The target is a Bet v I/Major latex protein domain-containing protein from the Rosaceae. Its site spans a helical patch, the neighbouring strands and a few loop residues.

Target sequence: MALVGKLETEVEISTAADKFYKIFSGQMHLLPNICSDKIQGVELHEGDWETAGSVKHWDYTLDGSSLSVKETVEAIDEENKTVKFNVLDGEILKHYKSFKVTLKVTEKTSRGGSLVKWIIDYEKVKEEIPDPESYQDFAVKVTKDLEAHLLTA

The starting design, a 78-residue minibinder: NPEANETREERRERKRLLRRQIRMAFNDINYARKKIRFYEREVRETGSEEAREEARVYRLHVRLSFEQIRAWQRDLKQ

Predicted structure:
């Protein structure tokens, strides 16, 4: 049982849901400007920036290590501001047989701002592989960097 | 005062990554300029505030990308 797992977290931000969501649904190439210490590049390999089915290569830094990943956008749900990413290739697959990330952004009803939900669905290659809290933490930190950028941009 | 400096192979790999990052940033600028032209035309034809904001976002991206390129080019000299 212990090989398949899920991590969920929510981050409160003060910026509008549609602007946050748009970065991940169609403008991921802006991320290296926003959080250059974490994401050094996002390169389009197949499709286009704004549609499901695109394939992108990422250069990123996690816990001091320069890594890369190739992912595809499996789903974009504009109505629910949800994007689902599936990892196709990268060092991360040495530890996980599958790795999927879901972003959902929801507007807060009465005070402005948004809730940003990150879901990581994974299967470990073996039981002693740790849960991917480092990737959850990475997503949270990127979320806060993007919030800061949107407040000052 | 011993310095734990990078090895020759680490330096070569760092510079290879920097060159790739610079290349990708120039590609992003080229794409952003196409989007700016598209949205600025929309503004001229319709007065769209949404198109005006999109043009502003991409113009900021171009500026920030050039700033990042200059920083990476400086790092390449080390």
């Amino acid at each position: 049982m212990a090989l398949v797992g899920k991590l969920e977290t929510e981050v409160e931000i003060s910026t509008a849901a549609d602007k946050f969501y748009k970065i991940f649904s169609g403008q991921m190439h802006l991320l290296p400007n926003i959080c250059s210490d974490k994401i050094q590049g996002v390169e389009l390999h197949e499709g286009d920036w704004e549609t499901a089915g695109s394939v992108k290569h990422w250069d990123y830094t996690l816990d001091g290590s320069s890594l890369s990943v190739k992912e595809t956008v499996e789903a974009i749900d504009e109505e629910n501001k949800t994007v689902k990413f599936n990892v196709l290739d990268g060092e991360i697959l040495k530890h996980y047989k599958s790795f999927k990330v879901t972003l959902k952004v929801t507007e807060k009803t009465s005070r402005g701002g948004s809730l940003v939900k990150w879901i990581i669905d994974y299967e470990k290659v073996k039981e002693e592989i740790p849960d991917p809290e480092s990737y959850q933490d990475f997503a949270v930190k990127v979320t806060k960097d993007l919030e800061a950028h949107l407040l000052t941009a | 005062n011993p310095e734990a400096n990078e090895t020759r192979e680490e330096r070569r790999e760092r510079k290879r990554l920097l060159r790739r990052q610079i290349r990708m940033a120039f590609n992003d600028i080229n794409y952003a300029r196409k989007k700016i032209r598209f949205y600025e035309r929309e503004v001229r034809e319709t007065g769209s505030e949404e198109a005006r904001e999109e043009a502003r976002v991409y113009r900021l991206h171009v500026r920030l990308s050039f700033e990042q390129i200059r920083a990476w080019q400086r790092d390449l000299k080390q």

Binder helix 1 runs from the target's strand residues Gln40, Glu43 and Asp59 to its His29 and Trp49. Helix 2 meets target residues including Lys22, Gln27, Leu30 and Asn33. All structures and binding effects here are computed, not measured. Each design is made from the current lead, the best so far, and every swap is in the binder.

## Design 1

Against the starting design, Tyr31→Arg likely loses heavily on predicted binding. In helix 1, Tyr31 rests against target His29 and Trp49, whereas the arginine variant has no reliable bound pose. Those two rings probably favor an aromatic partner over a flexible, charged one.

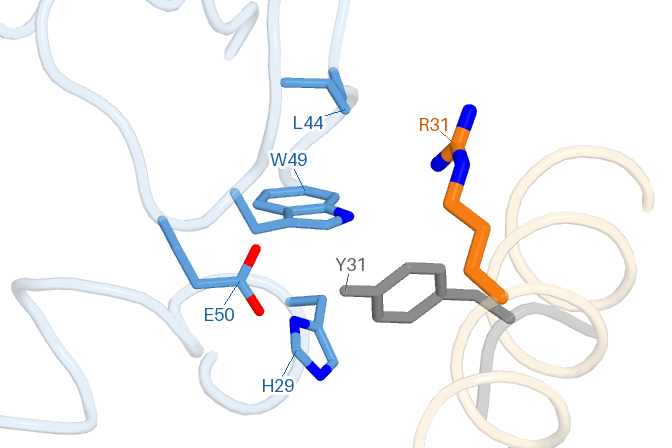
Tyr31→Arg, with the old side chain gray, the new one orange, and target His29, Leu44, Trp49 and Glu50 blue. Only one of the repeated predictions is pictured each time, with dashes for its possible hydrogen bonds; only those that persist from model to model count as bonds in the text.

## Design 2

The Arg20→Leu variant is expected to bind far less tightly than the current lead. Arg20, in helix 1, forms a salt bridge with target Asp59. Leucine offers that carboxylate neither charge nor hydrogen bonds, which may be why the binder no longer docks convincingly.

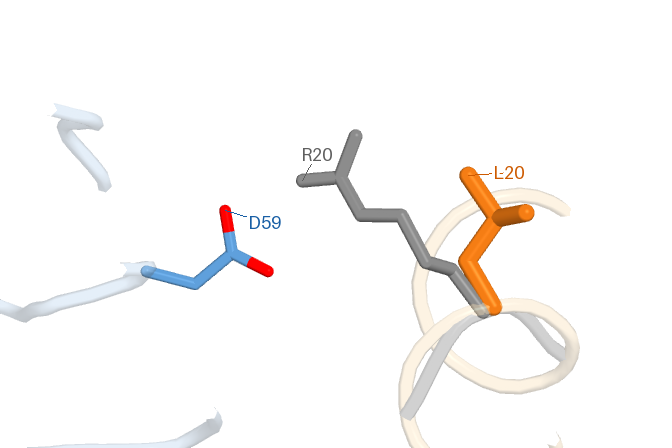
Arg20→Leu near target Asp59, with the variant laid onto the earlier pose.

## Design 3

Met24→Lys and Ser65→Leu together bring a large predicted loss in complex formation. In the lead, Met24 of helix 1 lies against target Glu43, and Ser65 of helix 2 hydrogen-bonds to target Asn33. One swap adds charge and the other replaces a small hydroxyl group with hydrophobic bulk. No dependable pose remains, and this design cannot apportion the blame.

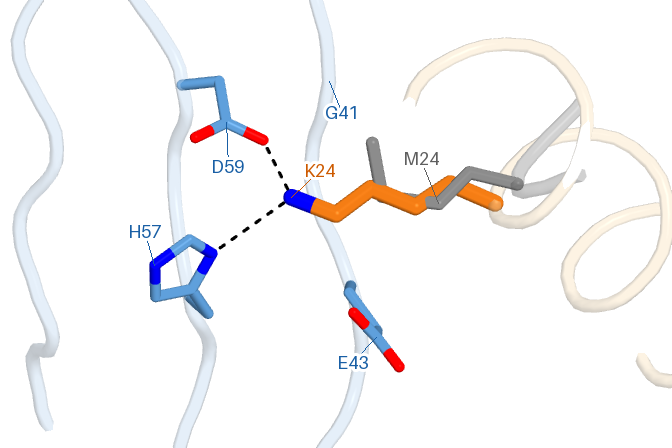
Met24→Lys beside target Gly41, Glu43, His57 and Asp59.

## Design 4

Against the current lead, Tyr31→Leu with Glu54→His likely loses by a wide margin on modelled binding. The pair removes both the ring that meets target His29 and Trp49 and the helix 2 carboxylate that pairs with target Lys22 and hydrogen-bonds to Gln27. Either removal could account for the binder's uncertain placement.

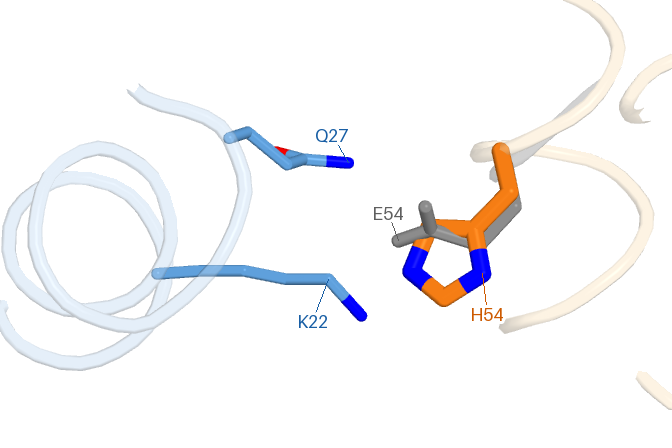
Glu54→His superposed on the earlier pose, with target Lys22 and Gln27.

## Design 5

The Glu53→Asp variant is predicted to bind about as well as the current lead. Glu53, in helix 2, forms a salt bridge with target Lys19, which the shorter aspartate hardly reaches. Binder His61 meanwhile gains a backbone hydrogen bond to target Asn33. The bridge seems either minor or compensated, and the starting design stays the lead.

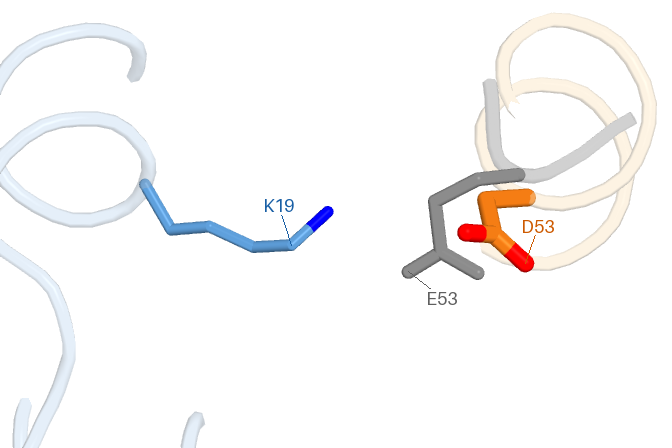
Glu53→Asp beside target Lys19.

## Design 6

For Ala25→His, the computed consequence for complex formation is a gain. Ala25, in helix 1, has no lasting target contact, and histidine only grazes target Pro32, Asn33 and Gln40. Elsewhere, binder Asp28 settles against target His29, and binder Tyr58 hydrogen-bonds to that histidine and meets target Leu30, while binder His61 leaves His29. The benefit may therefore be indirect, through altered seating. This becomes the current lead.

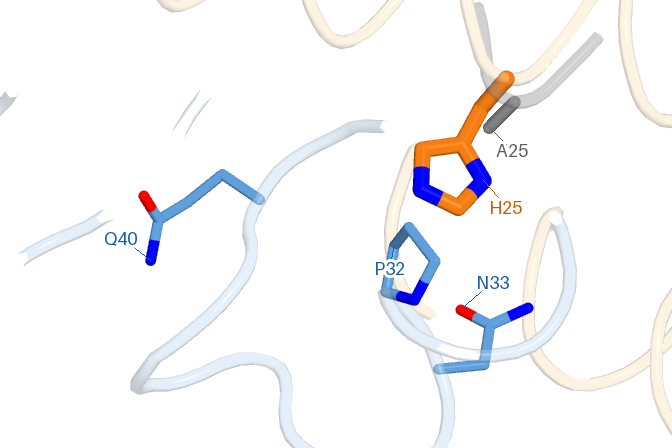
Ala25→His with target Pro32, Asn33 and Gln40.

## Design 7

Against the current lead, Met24→Arg likely ties on predicted binding. Methionine lies across target Gly41, Val42 and Glu43. Arginine exchanges the Val42 contact for target Pro32 and hydrogen-bonds to the backbone of target Gln40. Binder Gln21 gains a hydrogen bond to target Asp59, but the contacts just acquired by binder Asp28 and Tyr58 disappear. These changes may cancel, and Met24 stays.

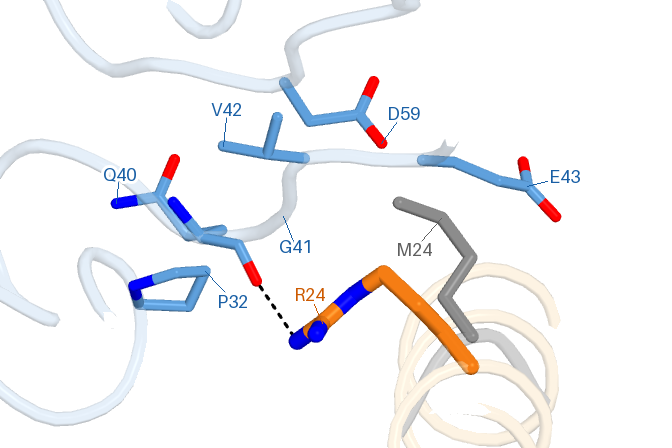
Met24→Arg among target Pro32, Gln40, Gly41, Val42, Glu43 and Asp59.

## Design 8

The variant with Arg20→Lys and Glu54→Gly is expected to bind much less tightly than the current lead. No trustworthy complex emerges. Lysine keeps the charge facing target Asp59 but lacks arginine's forked hydrogen-bonding group. Glycine has no side chain for target Lys22 and Gln27, and may also loosen helix 2. The two effects cannot be separated here.

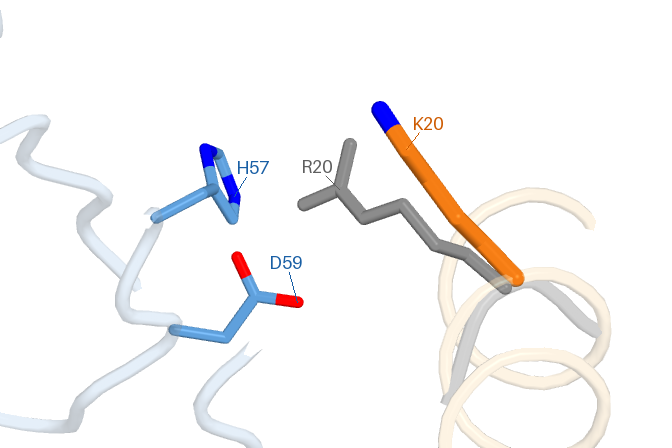
Arg20→Lys overlaid on the earlier pose, with target His57 and Asp59.

## Design 9

Asn27→Arg brings a predicted loss in complex formation. In helix 1, Asn27 only brushes target Glu43, whereas arginine forms a salt bridge with it. Binder Arg20 and His25 also gain polar contacts. On helix 2, however, Tyr58 loses its hydrogen bond to target His29 and its contact with Leu30, and binder His61 loses its backbone hydrogen bond to target Asn33. The gains on one helix plausibly cost more on the other.

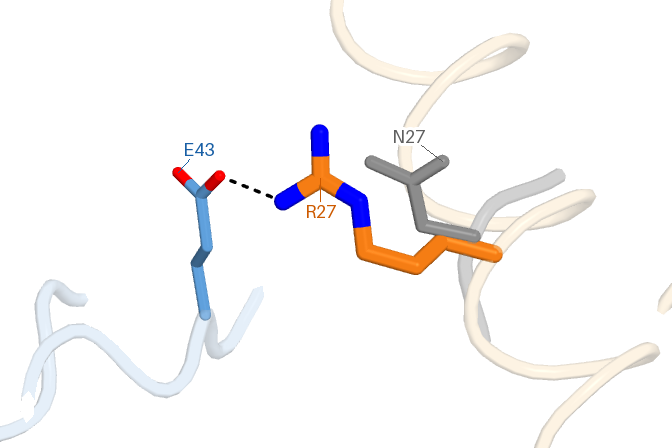
Asn27→Arg beside target Glu43.

## Design 10

Against the current lead, Tyr58→Arg with His61→Glu likely loses badly on computed binding. In helix 2, Tyr58 engages target Gln27, His29 and Leu30, while His61 engages target Leu30 and Asn33. Both rings combine packing with hydrogen bonding. With charged chains in their place the binder cannot be positioned reliably, though each swap's share is unknown.

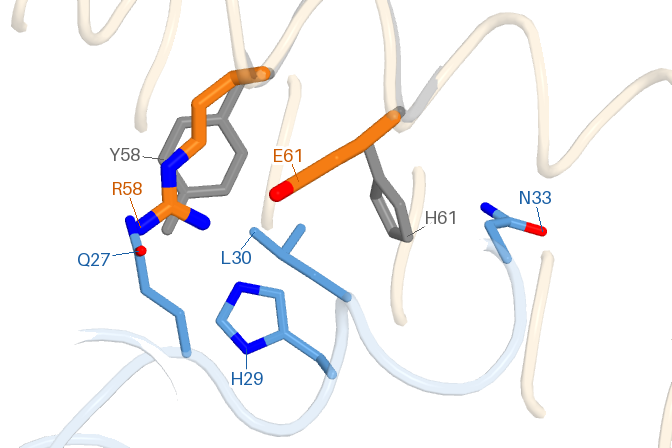
Tyr58→Arg and His61→Glu laid onto the earlier pose, with target Gln27, His29, Leu30 and Asn33.

## Design 11

The His61→Gln variant is predicted to bind far less tightly than the current lead. His61 fits against target Leu30 and Asn33 and hydrogen-bonds to the latter. Glutamine can also donate and accept hydrogen bonds, yet gives no convincing pose. This suggests that the flat ring matters as well as its polarity.

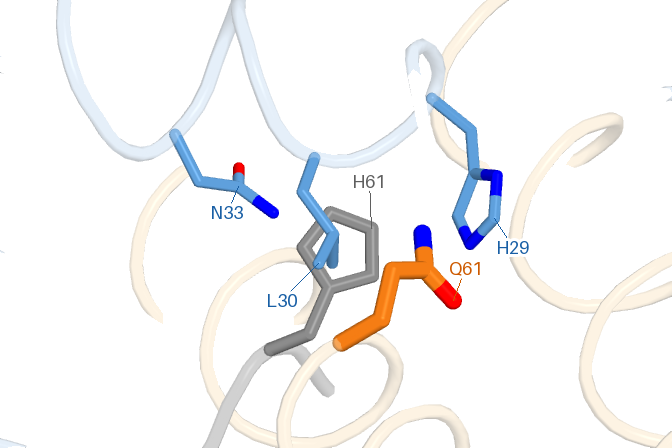
His61→Gln with target His29, Leu30 and Asn33.

## Design 12

For Gln21→Trp, the modelled consequence for complex formation is a gain. Gln21, in helix 1, touches target Gln40. Tryptophan keeps that contact and adds packing and a hydrogen bond with target Asp59, so a broad ring bearing an NH donor appears to suit these strands.

Binder His61 trades packing against target Asn33 for contact with Ile34 and a hydrogen bond to His149. Binder Asp28 eases away from target His29, and the salt bridge from binder Lys35 to target Glu50 lapses. The current lead now carries Trp21 and His25.

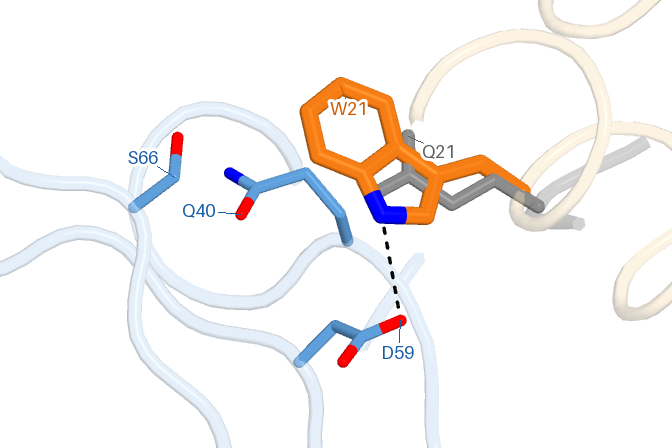
Gln21→Trp with target Gln40, Asp59 and Ser66.

## Design 13

Against the current lead, Met24→Ile likely ties on modelled binding. The shorter, branched chain keeps target Glu43 but gives up Gly41 and Val42. Binder Trp21 and His61 also shed contacts, while binder Arg20 gains some with target Glu43, His57 and Asp59, perhaps making up the difference. The swap is not kept.

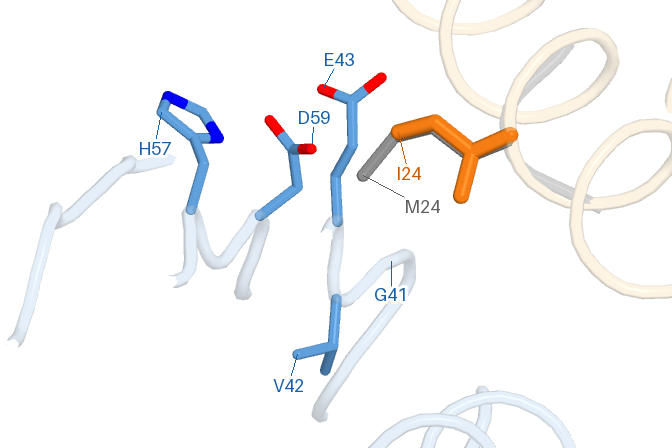
Met24→Ile among target Gly41, Val42, Glu43, His57 and Asp59.

## Design 14

The Asn30→Arg variant is expected to bind about as tightly as the current lead. Neither side chain at this helix 1 position makes a persistent target contact, so the added charge presumably has no partner. Binder Met24 slips off target Val42, and the lead is unchanged.

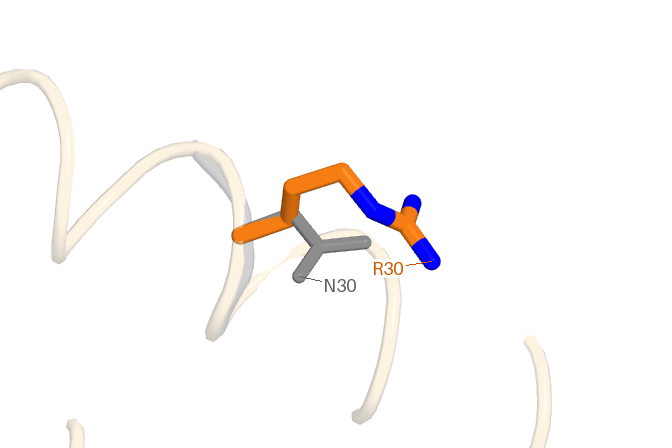
Asn30→Arg, with no target residue near enough to draw.

## Design 15

Glu3→Tyr and Asp28→Phe together bring a predicted gain in complex formation. Position 3, in a loop, has no stable target contact before or after. In helix 1, Asp28 only skims target His29 and Val42, whereas phenylalanine packs against target His29 and Leu30. Binder His61 adds packing with target Asn33 and His149 but loses a hydrogen bond to Asn33.

An aromatic ring should suit that partly hydrophobic patch better than a carboxylate, but neither swap is tested alone, so the credit belongs to the pair. Both enter the current lead.

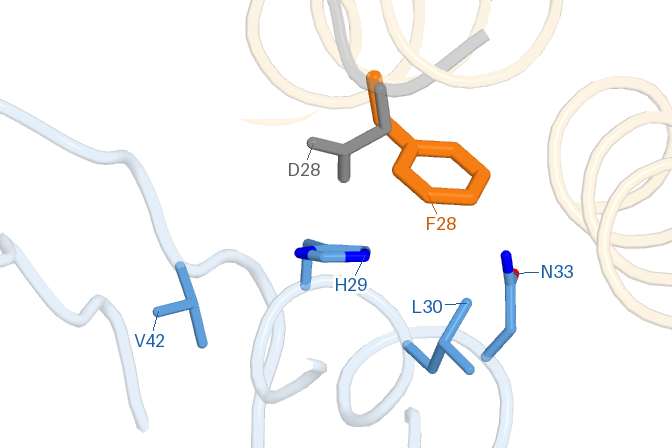
Asp28→Phe with target His29, Leu30, Asn33 and Val42.

## Design 16

Against the current lead, Leu60→Pro likely ties on computed binding. Leu60, in helix 2, leans on target Ala153, and proline lets that contact go. Binder Arg56 loses its hydrogen bond to the same residue's backbone, and binder His61 its packing with target His149. This edge seems to contribute little, although the contacts do not explain why a residue that usually disrupts helices is tolerated. Leu60 stays.

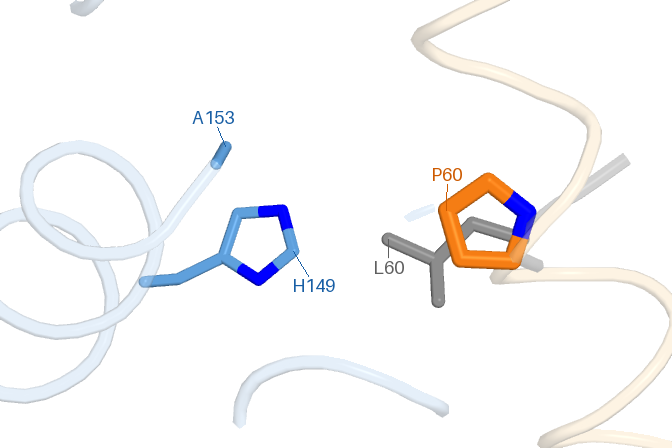
Leu60→Pro near target His149 and Ala153.

## Design 17

The Met24→Lys variant is predicted to bind roughly as well as the current lead. Methionine here covers target Gly41, Val42, Glu43 and Asp59. Lysine still lies along Gly41 and Glu43, hydrogen-bonds to target His57 and forms a salt bridge with Asp59, which loses its hydrogen bond from binder Trp21. The trade looks even, and Met24 stays. This casts suspicion on Ser65→Leu in design 3, though the lead has changed since then.

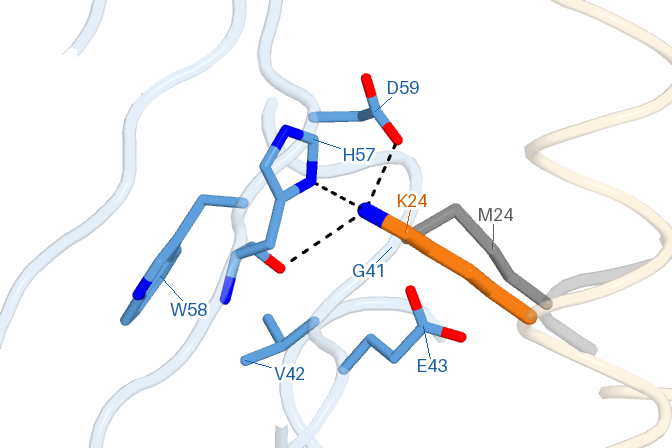
Met24→Lys among target Gly41, Val42, Glu43, His57, Trp58 and Asp59.

## Design 18

Val57→Leu makes no clear difference to predicted complex formation. Val57, in helix 2, scarcely reaches target Leu30, and the longer leucine closes the gap. The extra hydrophobic contact is apparently too modest to matter, and the swap is not carried forward.

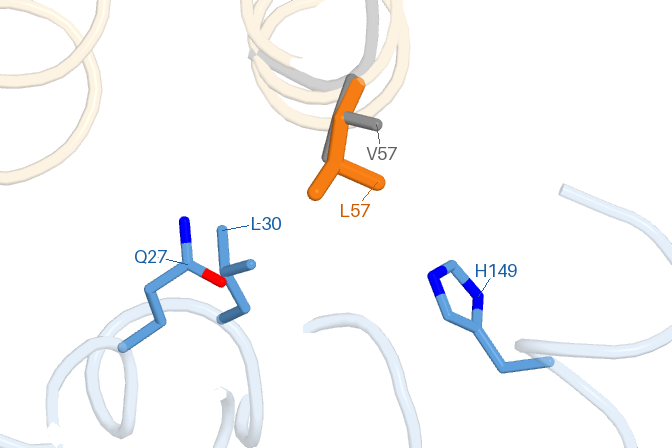
Val57→Leu with target Gln27, Leu30 and His149.

## Design 19

Against the current lead, Ser65→Tyr likely loses on predicted binding. Serine hydrogen-bonds to target Asn33. Tyrosine instead bonds to the backbone of target His29 and lies over Pro32 and Asn33, while binder His61 loses its packing with target Asn33 and His149. The bulky ring may be unsettling a more valuable neighbour.

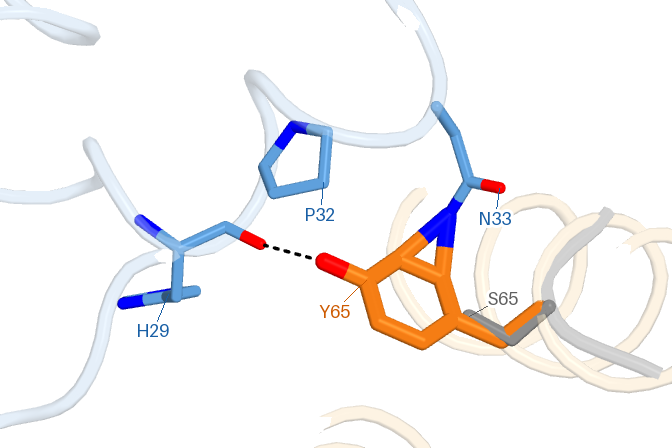
Ser65→Tyr with target His29, Pro32 and Asn33.

## The overall lead

Design 15 ranks best, with predicted binding far better than that of the start. It carries Glu3→Tyr, Gln21→Trp, Ala25→His and Asp28→Phe, and its interface is modelled with confidence.

Final sequence: NPYANETREERRERKRLLRRWIRMHFNFINYARKKIRFYEREVRETGSEEAREEARVYRLHVRLSFEQIRAWQRDLKQ

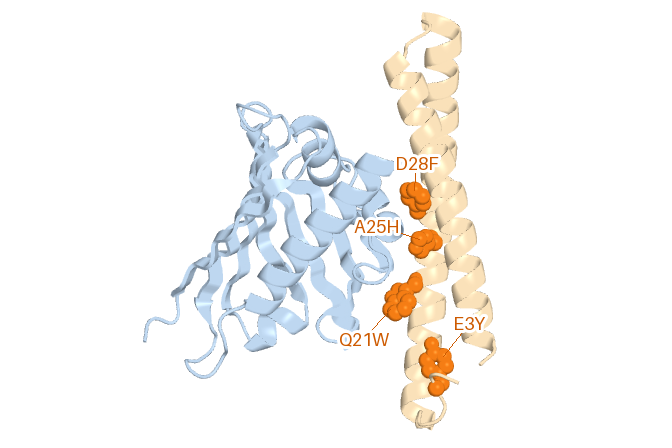
The whole final complex, with the target pale blue, the binder pale orange and side chains that differ from the start as orange spheres.

## What this target wants

The predictions favor rings around the target's His29, Leu30 and Asn33. The clearest cases are binder Tyr31, against target His29 and Trp49, and binder His61, for which glutamine is no substitute. Binder Phe28 and Tyr58 fit the pattern, though they are tested only in paired swaps. Histidine is preferred to alanine at binder position 25 despite little direct contact.

Along the strands, they favor hydrogen-bond donors and positive charge facing the target's acids. Binder Arg20 and Trp21 engage target Asp59, while binder Arg23, never varied, pairs with target Glu43. On helix 2, the Glu54 carboxylate facing target Lys22 and Gln27 looks worth keeping, again on paired evidence only.

Binder position 24 accepts methionine, isoleucine, arginine or lysine, and the swaps tried at 30, 53, 57 and 60 change little. The models argue against replacing Arg20, Tyr31 or His61, putting arginine at 27, or adding bulk at Ser65. A new contact appears to be a poor bargain when it weakens the hold of helix 2 on the target's helical patch.